Biochemist: Which surface of the target does this nanobody cover?

The target is a non-specific lipid-transfer protein from the walnut family, Juglandaceae: MERKTNLMAFGLMMMLLILSATTARADLCQDALKSLMPCFAFLTGFSPPPPNAGCCQGAQDVLNKATTSADRKALCVCFKNVIGQGGILPDRAEQLPELCNVKTPVPIRSDVDCDKL

The starting nanobody is: DVQLVESGGGLVQPGGSLRLSCVASGFYFIIFIMGWVRQAPGKGLEWVSDIDGDGTTYYADSVKGRFAISRDNAKNTLYLQMNRLKPEDTAVYYCARHSARRERSRLEDIDIAGQGTQVTVSS

In silico complex, binder last:
Amino acid sequence: MERKTNLMAFGLMMMLLILSATTARADLCQDALKSLMPCFAFLTGFSPPPPNAGCCQGAQDVLNKATTSADRKALCVCFKNVIGQGGILPDRAEQLPELCNVKTPVPIRSDVDCDKL
Amino acid sequence: DVQLVESGGGLVQPGGSLRLSCVASGFYFIIFIMGWVRQAPGKGLEWVSDIDGDGTTYYADSVKGRFAISRDNAKNTLYLQMNRLKPEDTAVYYCARHSARRERSRLEDIDIAGQGTQVTVSS
Repeated sequence: MERKTNLMAFGLMMMLLILSATTARADLCQDALKSLMPCFAFLTGFSPPPPNAGCCQGAQDVLNKATTSADRKALCVCFKNVIGQGGILPDRAEQLPELCNVKTPVPIRSDVDCDKL
Repeated sequence: DVQLVESGGGLVQPGGSLRLSCVASGFYFIIFIMGWVRQAPGKGLEWVSDIDGDGTTYYADSVKGRFAISRDNAKNTLYLQMNRLKPEDTAVYYCARHSARRERSRLEDIDIAGQGTQVTVSS
């Protein structure tokens, strides 16, 4: 009697797990963009170089949160999609790690194969 | 499936106020400079106001001090508070998204706009 509900409960549990995983990846991207918010005047071209200290701290904070290979792939996909939307200058995005003295294994280009990280 | 949906237009008497809203979807709202442009009857587009992702605001001289642009990045929503409205403010108001700046013209950087909301200021 109690076991006949397990197919529907299993389906809900699987959907919750899938939603949690995709939400965690979307949350990682959203959190990264929030941390990088001080960079957007520089990245959009409305402020001249260099990026300000808040931007560079945000870039470091993003890197510190990317602790697993899955995190780095999720950020790679996030940044690729962000650059592809045309809201920020790709050359400024590529320069940001060096300008902020942040060493990142995540490439910041629109032409990256994120599966090869 | 980028969309910008304006609302809040209407008929108002001179000296009145309106608040325009624009709900955005299909893109990362926070990374884009967003703004308002307007088109009066029989005229070309006129830039009104812009706001960047960190909240810095810019205004055309004709609206400075009367209009206030704002955004709620958590709700993907752009606002324009319009106060002390004049008959000259009568126009269709468009919510606009800017591409990354390649030019200094605020109209030339717009890559998508909504369908617009009518604002009519009349006695």

Structural biologist: It covers a largely hydrophobic patch of helices and loops, including the target's Leu33, Phe40, Phe46, Val82 and Leu89. Numbering runs sequentially along each chain, without an antibody scheme. All structures and effects here are computed, not measured.

Biochemist: Does a candidate changing the binder's tyrosine 28 to leucine and aspartate 54 to lysine bind better or worse than the start?

Structural biologist: Tyr28 lies against the target's Cys29, Leu33, Asn81, Val82 and Gln85, with a backbone hydrogen bond to Gln85; Asp54 grazes target Met37. Predicted binding is far worse. No reliable pose emerges, and neither replacement can be blamed alone.

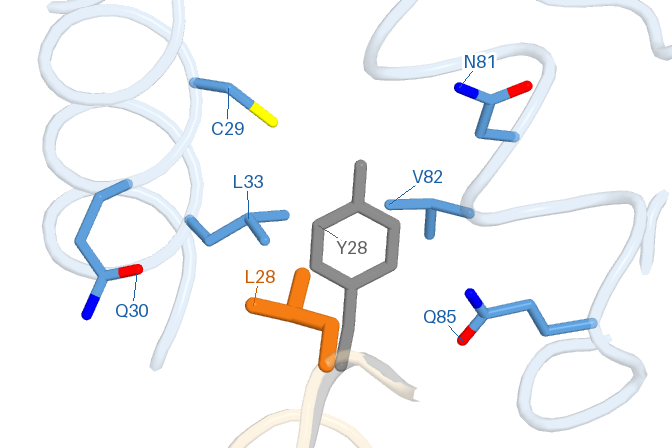
Tyrosine 28 to leucine, overlaid on the earlier pose, with the old side chain gray, the new orange, and target residues including Leu33 and Gln85 blue. Each close-up shows one of several predicted models, with close polar atoms joined by dashes; the discussion ignores those that don't recur across predictions.

Biochemist: Explain what tyrosine 28 to phenylalanine with arginine 102 to leucine does.

Structural biologist: Tyr28 has those same contacts, and Arg102 rests on target Leu89. The pair greatly impairs predicted binding. The pose is uncertain, so losing the hydroxyl, the charge or both could matter.

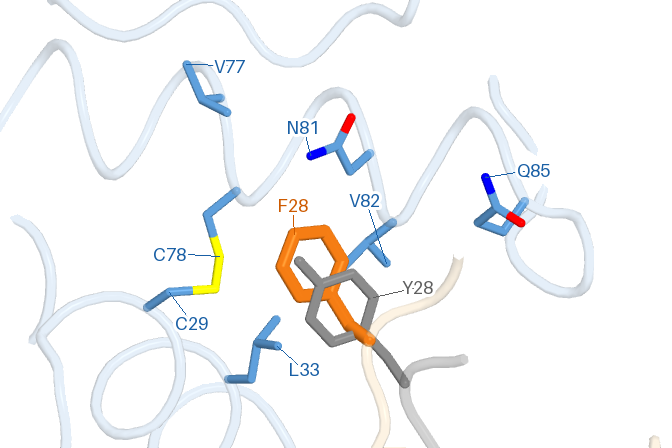
Tyrosine 28 to phenylalanine, near target Cys29, Asn81 and Val82.

Biochemist: Is isoleucine 31 to valine a gain, a loss or neutral?

Structural biologist: Ile31 sits against the target's Leu33, Phe40 and Val82. This is a large predicted gain, and it carries forward. Valine keeps those contacts, while binder Arg102 gains a salt bridge to target Asp91. Having one carbon fewer may let the binder settle more comfortably.

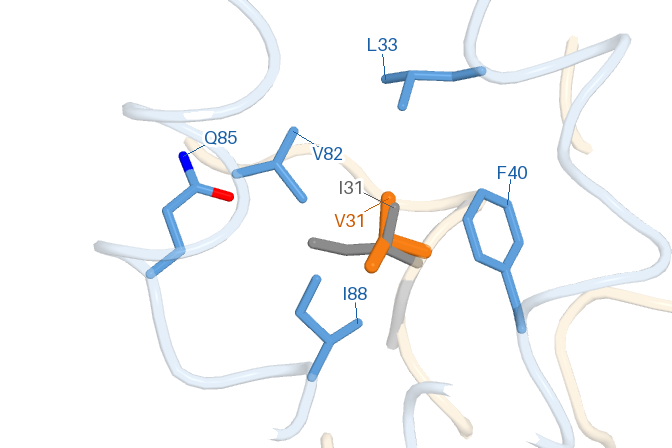
Isoleucine 31 to valine, among target Leu33, Phe40 and Val82.

Biochemist: What's the verdict on arginine 102 to serine?

Structural biologist: Arg102 now engages both Leu89 and Asp91 on the target. The verdict is unfavorable, with much weaker predicted binding. Serine only brushes target Gly45 and Leu89. Binder Val31 picks up target Ile88, but that apparently cannot offset the lost salt bridge and packing.

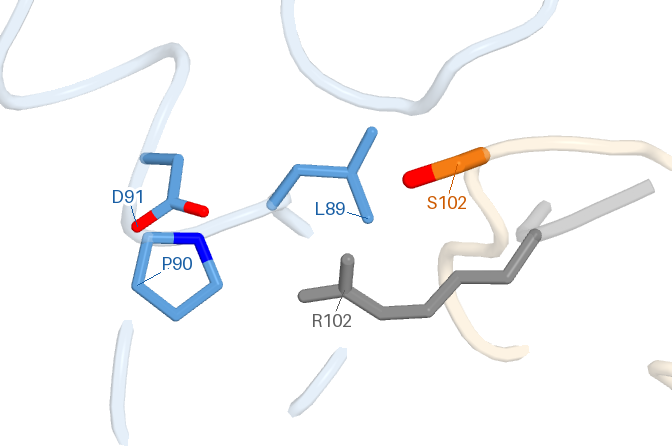
Arginine 102 to serine, beside target Leu89 and Asp91.

Biochemist: Does phenylalanine 27 to tyrosine with arginine 106 to phenylalanine strengthen binding?

Structural biologist: Phe27 skims target Gln85, and Arg106 skims target Phe46. No, modelled binding gets far weaker. There is no dependable pose, and such light original contacts don't explain why.

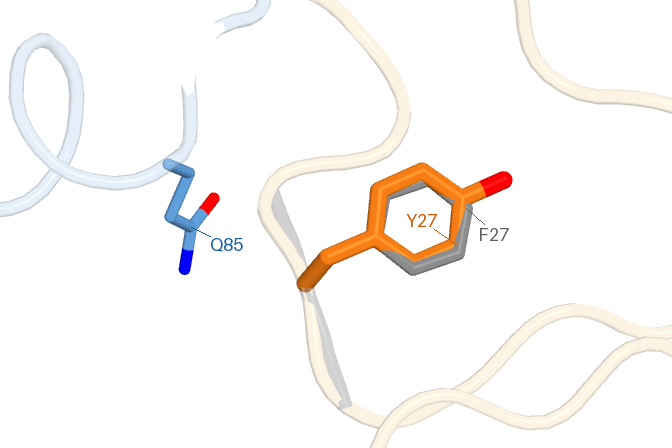
Phenylalanine 27 to tyrosine, overlaid on the earlier pose near target Gln85.

Biochemist: I'm considering ordering arginine 101 to glutamine. Is it better or worse than the best design so far?

Structural biologist: Arg101 shares a backbone-to-backbone hydrogen bond with target Thr44. It is worse; predicted binding drops. Glutamine loses that bond and merely grazes target Thr44, Gly45 and Leu89, suggesting that the side chain helps position the binder's loop.

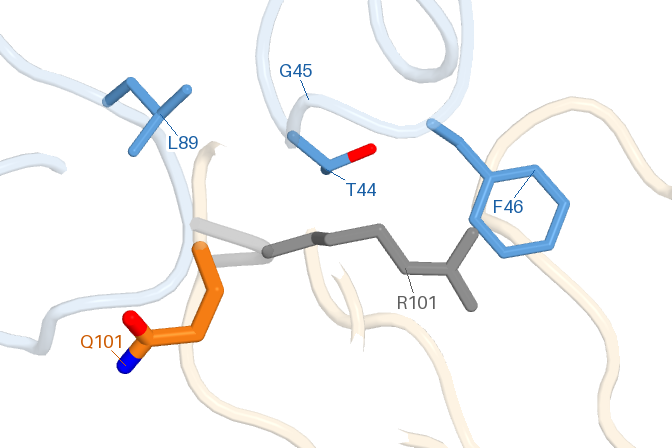
Arginine 101 to glutamine, near target Thr44, Gly45 and Leu89.

Biochemist: What does phenylalanine 27 to glutamine do?

Structural biologist: Phe27 has only its glancing contact with target Gln85. The replacement severely impairs computed binding. Glutamine brushes target Gln30 instead. Binder Tyr28 gains a hydrogen bond to target Asn81 but loses its Cys29 contact and backbone bond to Gln85, while binder Phe32 leaves target Gly86. Phe27 may therefore brace its own loop.

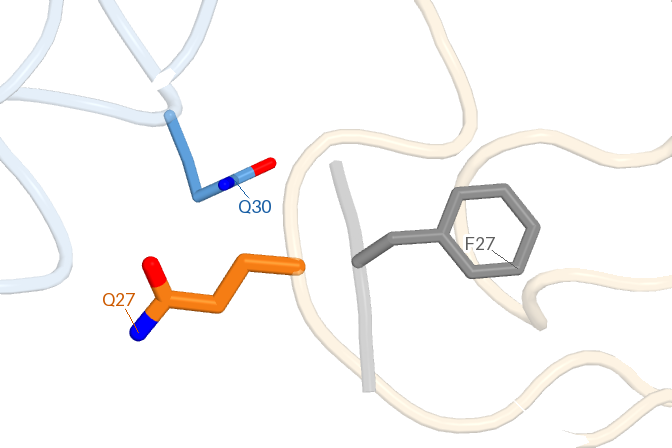
Phenylalanine 27 to glutamine near target Gln30, with the old binder overlaid on the new pose.

Biochemist: How would you label aspartate 54 to tyrosine?

Structural biologist: Asp54 lightly touches target Met37 and Ala41. This is a large predicted loss. The candidate has no convincing placement, so poor tolerance of a bulky ring here is only a guess.

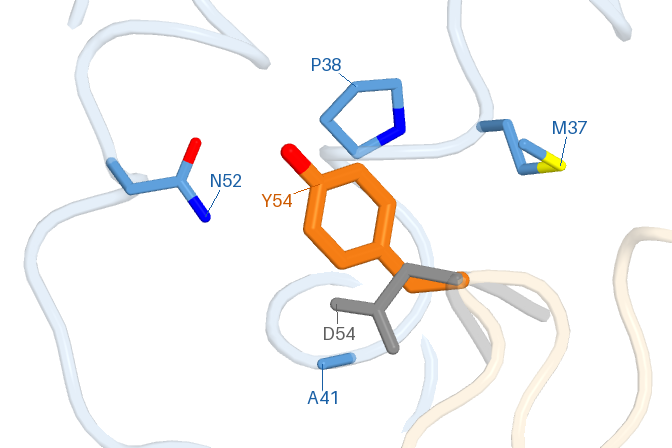
Aspartate 54 to tyrosine, overlaid on the earlier pose near target Met37 and Ala41.

Biochemist: And the verdict on glycine 53 to tyrosine?

Structural biologist: Gly53 just reaches target Met37 and Phe40. The prediction is strongly unfavorable. Tyrosine meets target Phe40 and hydrogen-bonds to the backbone of Ala41, but binder Ile30 and Ile33 lose target Phe40 and Thr44, respectively. The ring probably makes its contacts by displacing existing ones.

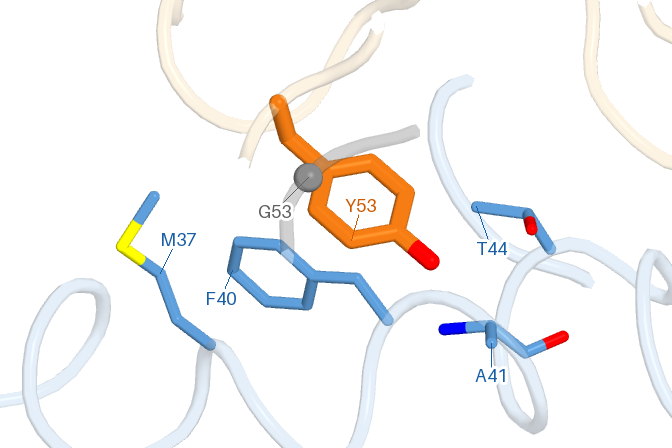
Glycine 53 to tyrosine, beside target Phe40, Ala41 and Thr44.

Biochemist: Does valine 31 to methionine with serine 99 to tyrosine strengthen binding?

Structural biologist: Val31 nestles among target Leu33, Phe40 and Val82, while Ser99 grazes target Gly86. No, binding is expected to be far weaker. No trustworthy pose results; crowding is plausible, but this pair cannot show where.

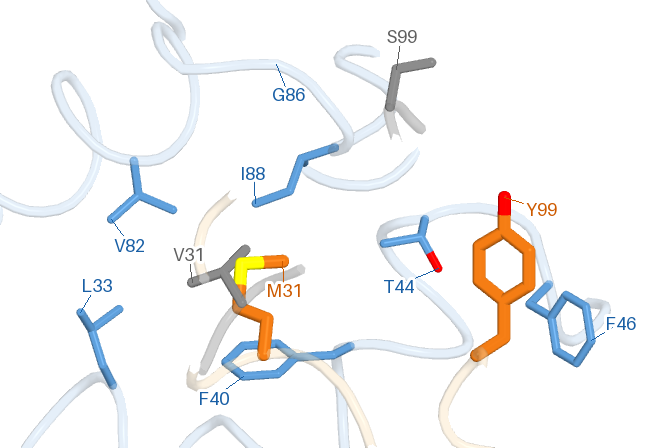
Valine 31 to methionine and serine 99 to tyrosine, with target Leu33, Phe40 and Gly86.

Biochemist: Would glycine 53 to leucine bind better or worse?

Structural biologist: Gly53 again offers only faint contact with target Met37 and Phe40. Predicted binding is much worse. The pose is unresolved, but the result fits the idea that this position lacks room for bulk.

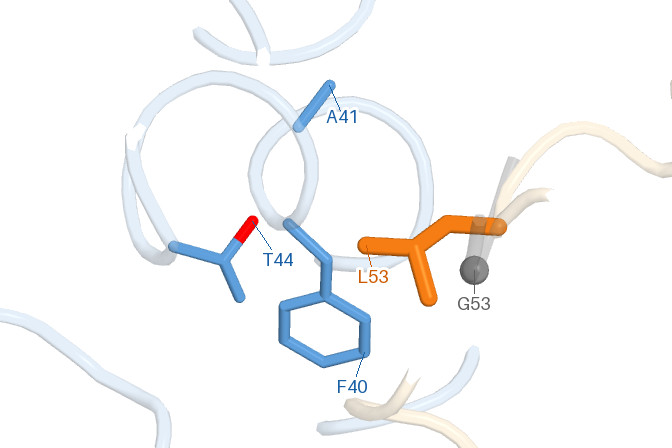
Glycine 53 to leucine, near target Phe40, Ala41 and Thr44.

Biochemist: Explain the effect of aspartate 52 to leucine.

Structural biologist: Asp52 hardly reaches target Ala41. The replacement enhances predicted binding and joins Val31 in the best design so far. Leucine lies against target Ala41 and Phe46, a nonpolar surface that likely suits it better than a carboxylate, which is costly to strip of water.

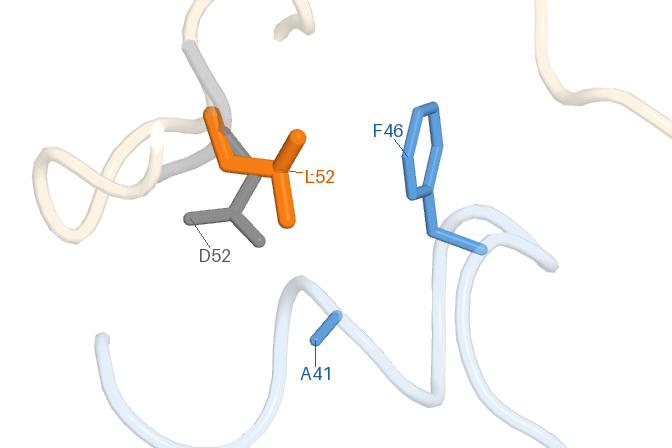
Aspartate 52 to leucine, beside target Ala41 and Phe46.

Biochemist: Is isoleucine 30 to leucine with alanine 100 to valine a gain, a loss or neutral?

Structural biologist: Ile30 contacts target Leu33, Met37 and Phe40. Ala100 rests on target Ile88 and Leu89 and hydrogen-bonds to Gly86, backbone to backbone. The computed loss is large. Leu30 adds target Lys34 and Val100 adds target Gly87, but the Gly86 bond disappears, as does binder Ile33's contact with target Thr44. Those losses may outweigh the additions, though either replacement could be responsible.

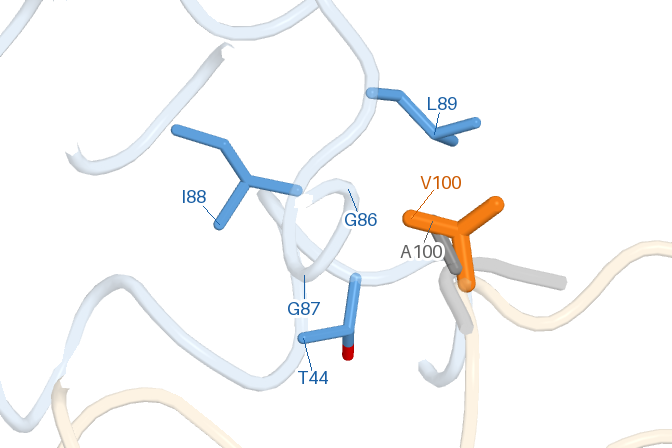
Alanine 100 to valine, near target Gly86, Gly87, Ile88 and Leu89.

Biochemist: What's the verdict on serine 99 to tyrosine alone?

Structural biologist: Ser99 skims target Gly86. It is unfavorable, with weaker predicted binding. Tyrosine still only skims Gly86, while binder Val31 and Ala100 gain target Gly87 and Thr44, respectively. The contacts don't explain the drop.

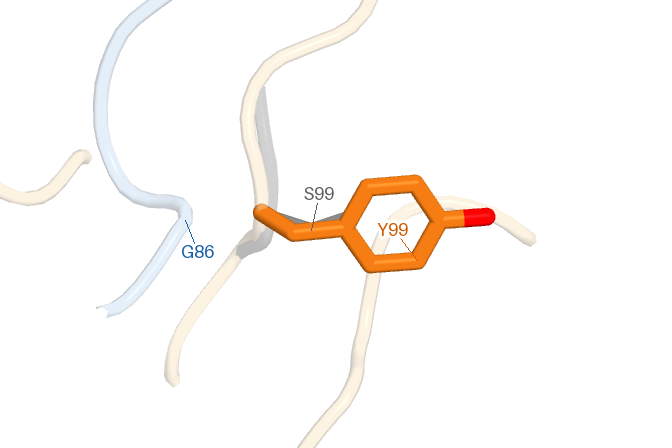
Serine 99 to tyrosine near target Gly86, with the old binder overlaid on the new pose.

Biochemist: Does alanine 100 to threonine strengthen binding?

Structural biologist: Ala100 bonds to the backbone of target Gly86 and contacts Ile88 and Leu89. No, modelled binding weakens. Like valine, threonine adds target Gly87 but loses the hydrogen bond. A branched side chain probably holds the two backbones apart.

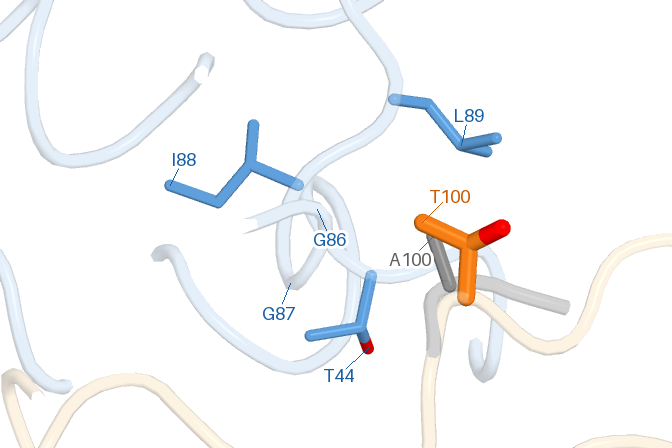
Alanine 100 to threonine, beside target Gly86, Gly87, Ile88 and Leu89.

Biochemist: If I order valine 31 to tyrosine, should I expect better or worse?

Structural biologist: Val31 occupies the cluster of target Leu33, Phe40 and Val82. Expect far worse binding. No clear pose is predicted, and since even isoleucine trails valine, the ring is probably too large.

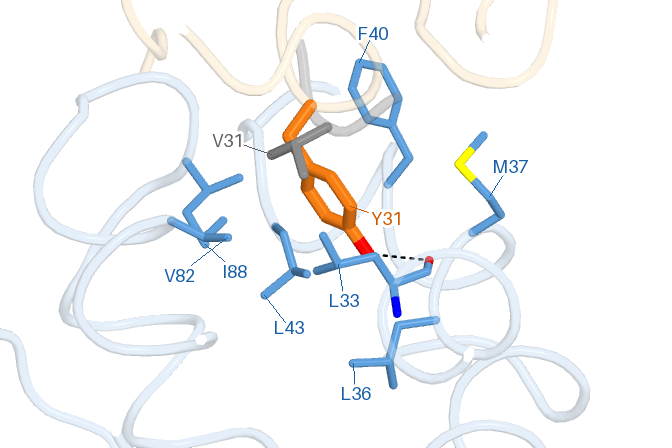
Valine 31 to tyrosine, among target Leu33, Phe40, Val82 and Ile88.

Biochemist: What do glycine 53 to serine and tyrosine 58 to serine do together?

Structural biologist: Gly53 now brushes target Met37, and Tyr58 leans on target Phe46. The pair enhances predicted binding, and both carry forward. Ser53 settles against Met37, Ser58 has no lasting target contact, and binder Thr56 takes up Phe46. Serine may fit at 53 where larger residues cannot, but neither replacement earns the credit alone.

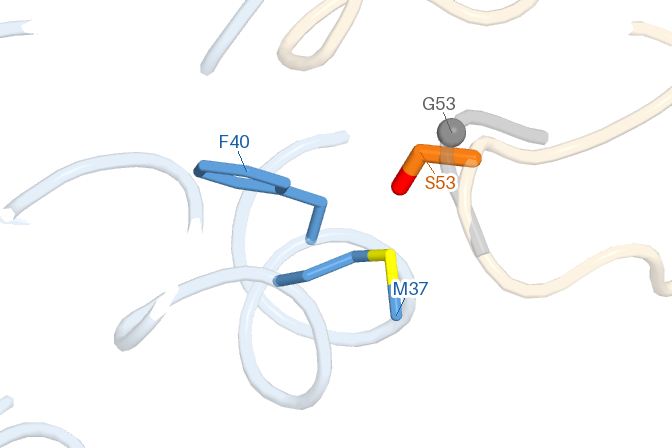
Glycine 53 to serine, near target Met37 and Phe40.

Biochemist: On this background, how would you label phenylalanine 27 to glutamine?

Structural biologist: Phe27 still just grazes target Gln85. It is a predicted loss. Gln27 makes a backbone hydrogen bond to target Gln30, but binder Tyr28 again loses target Cys29 and its bond to Gln85, and binder Phe32 loses target Gly86. The repetition supports a bracing role for Phe27.

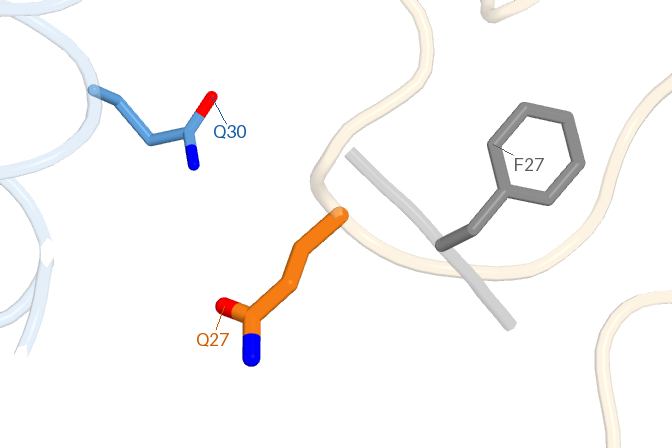
Phenylalanine 27 to glutamine beside target Gln30, with the old binder laid onto the new pose.

Biochemist: Which candidate is best overall?

Structural biologist: The one combining isoleucine 31 to valine, aspartate 52 to leucine, glycine 53 to serine and tyrosine 58 to serine. It is predicted to bind far better than the start, with a confidently modelled interface.

Its sequence is: DVQLVESGGGLVQPGGSLRLSCVASGFYFIVFIMGWVRQAPGKGLEWVSDILSDGTTSYADSVKGRFAISRDNAKNTLYLQMNRLKPEDTAVYYCARHSARRERSRLEDIDIAGQGTQVTVSS

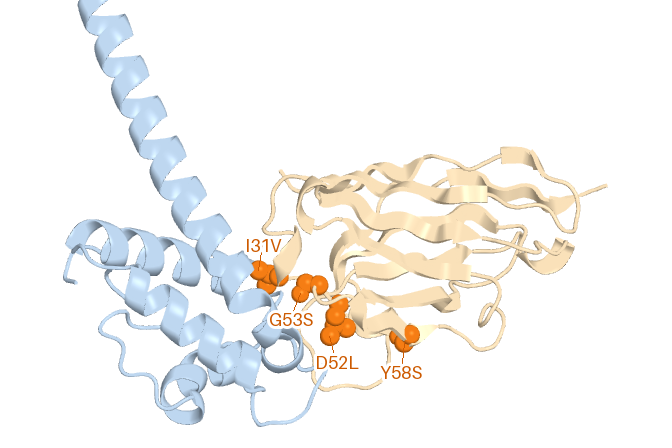
The final complex, with the target pale blue, the binder pale orange and side chains differing from the start as orange spheres.

Biochemist: So what does this target want from a binder?

Structural biologist: The predictions favor closely fitted hydrophobic side chains. The binder's Tyr28, Ile30 and compact Val31 cover the target's helical patch around Leu33, while binder Ile33, Leu52 and Thr56 gather around target Phe46. Binder Phe32 and a small Ala100 meet the target's loop at Gly86, and a long, positive Arg102 reaches target Asp91.

They also favor keeping the binder's Phe27 and Arg101, with something small at 53. They disfavor bulk at binder positions 31, 53, 54 and 99, branching at 100, and new contacts that come at the cost of existing backbone hydrogen bonds.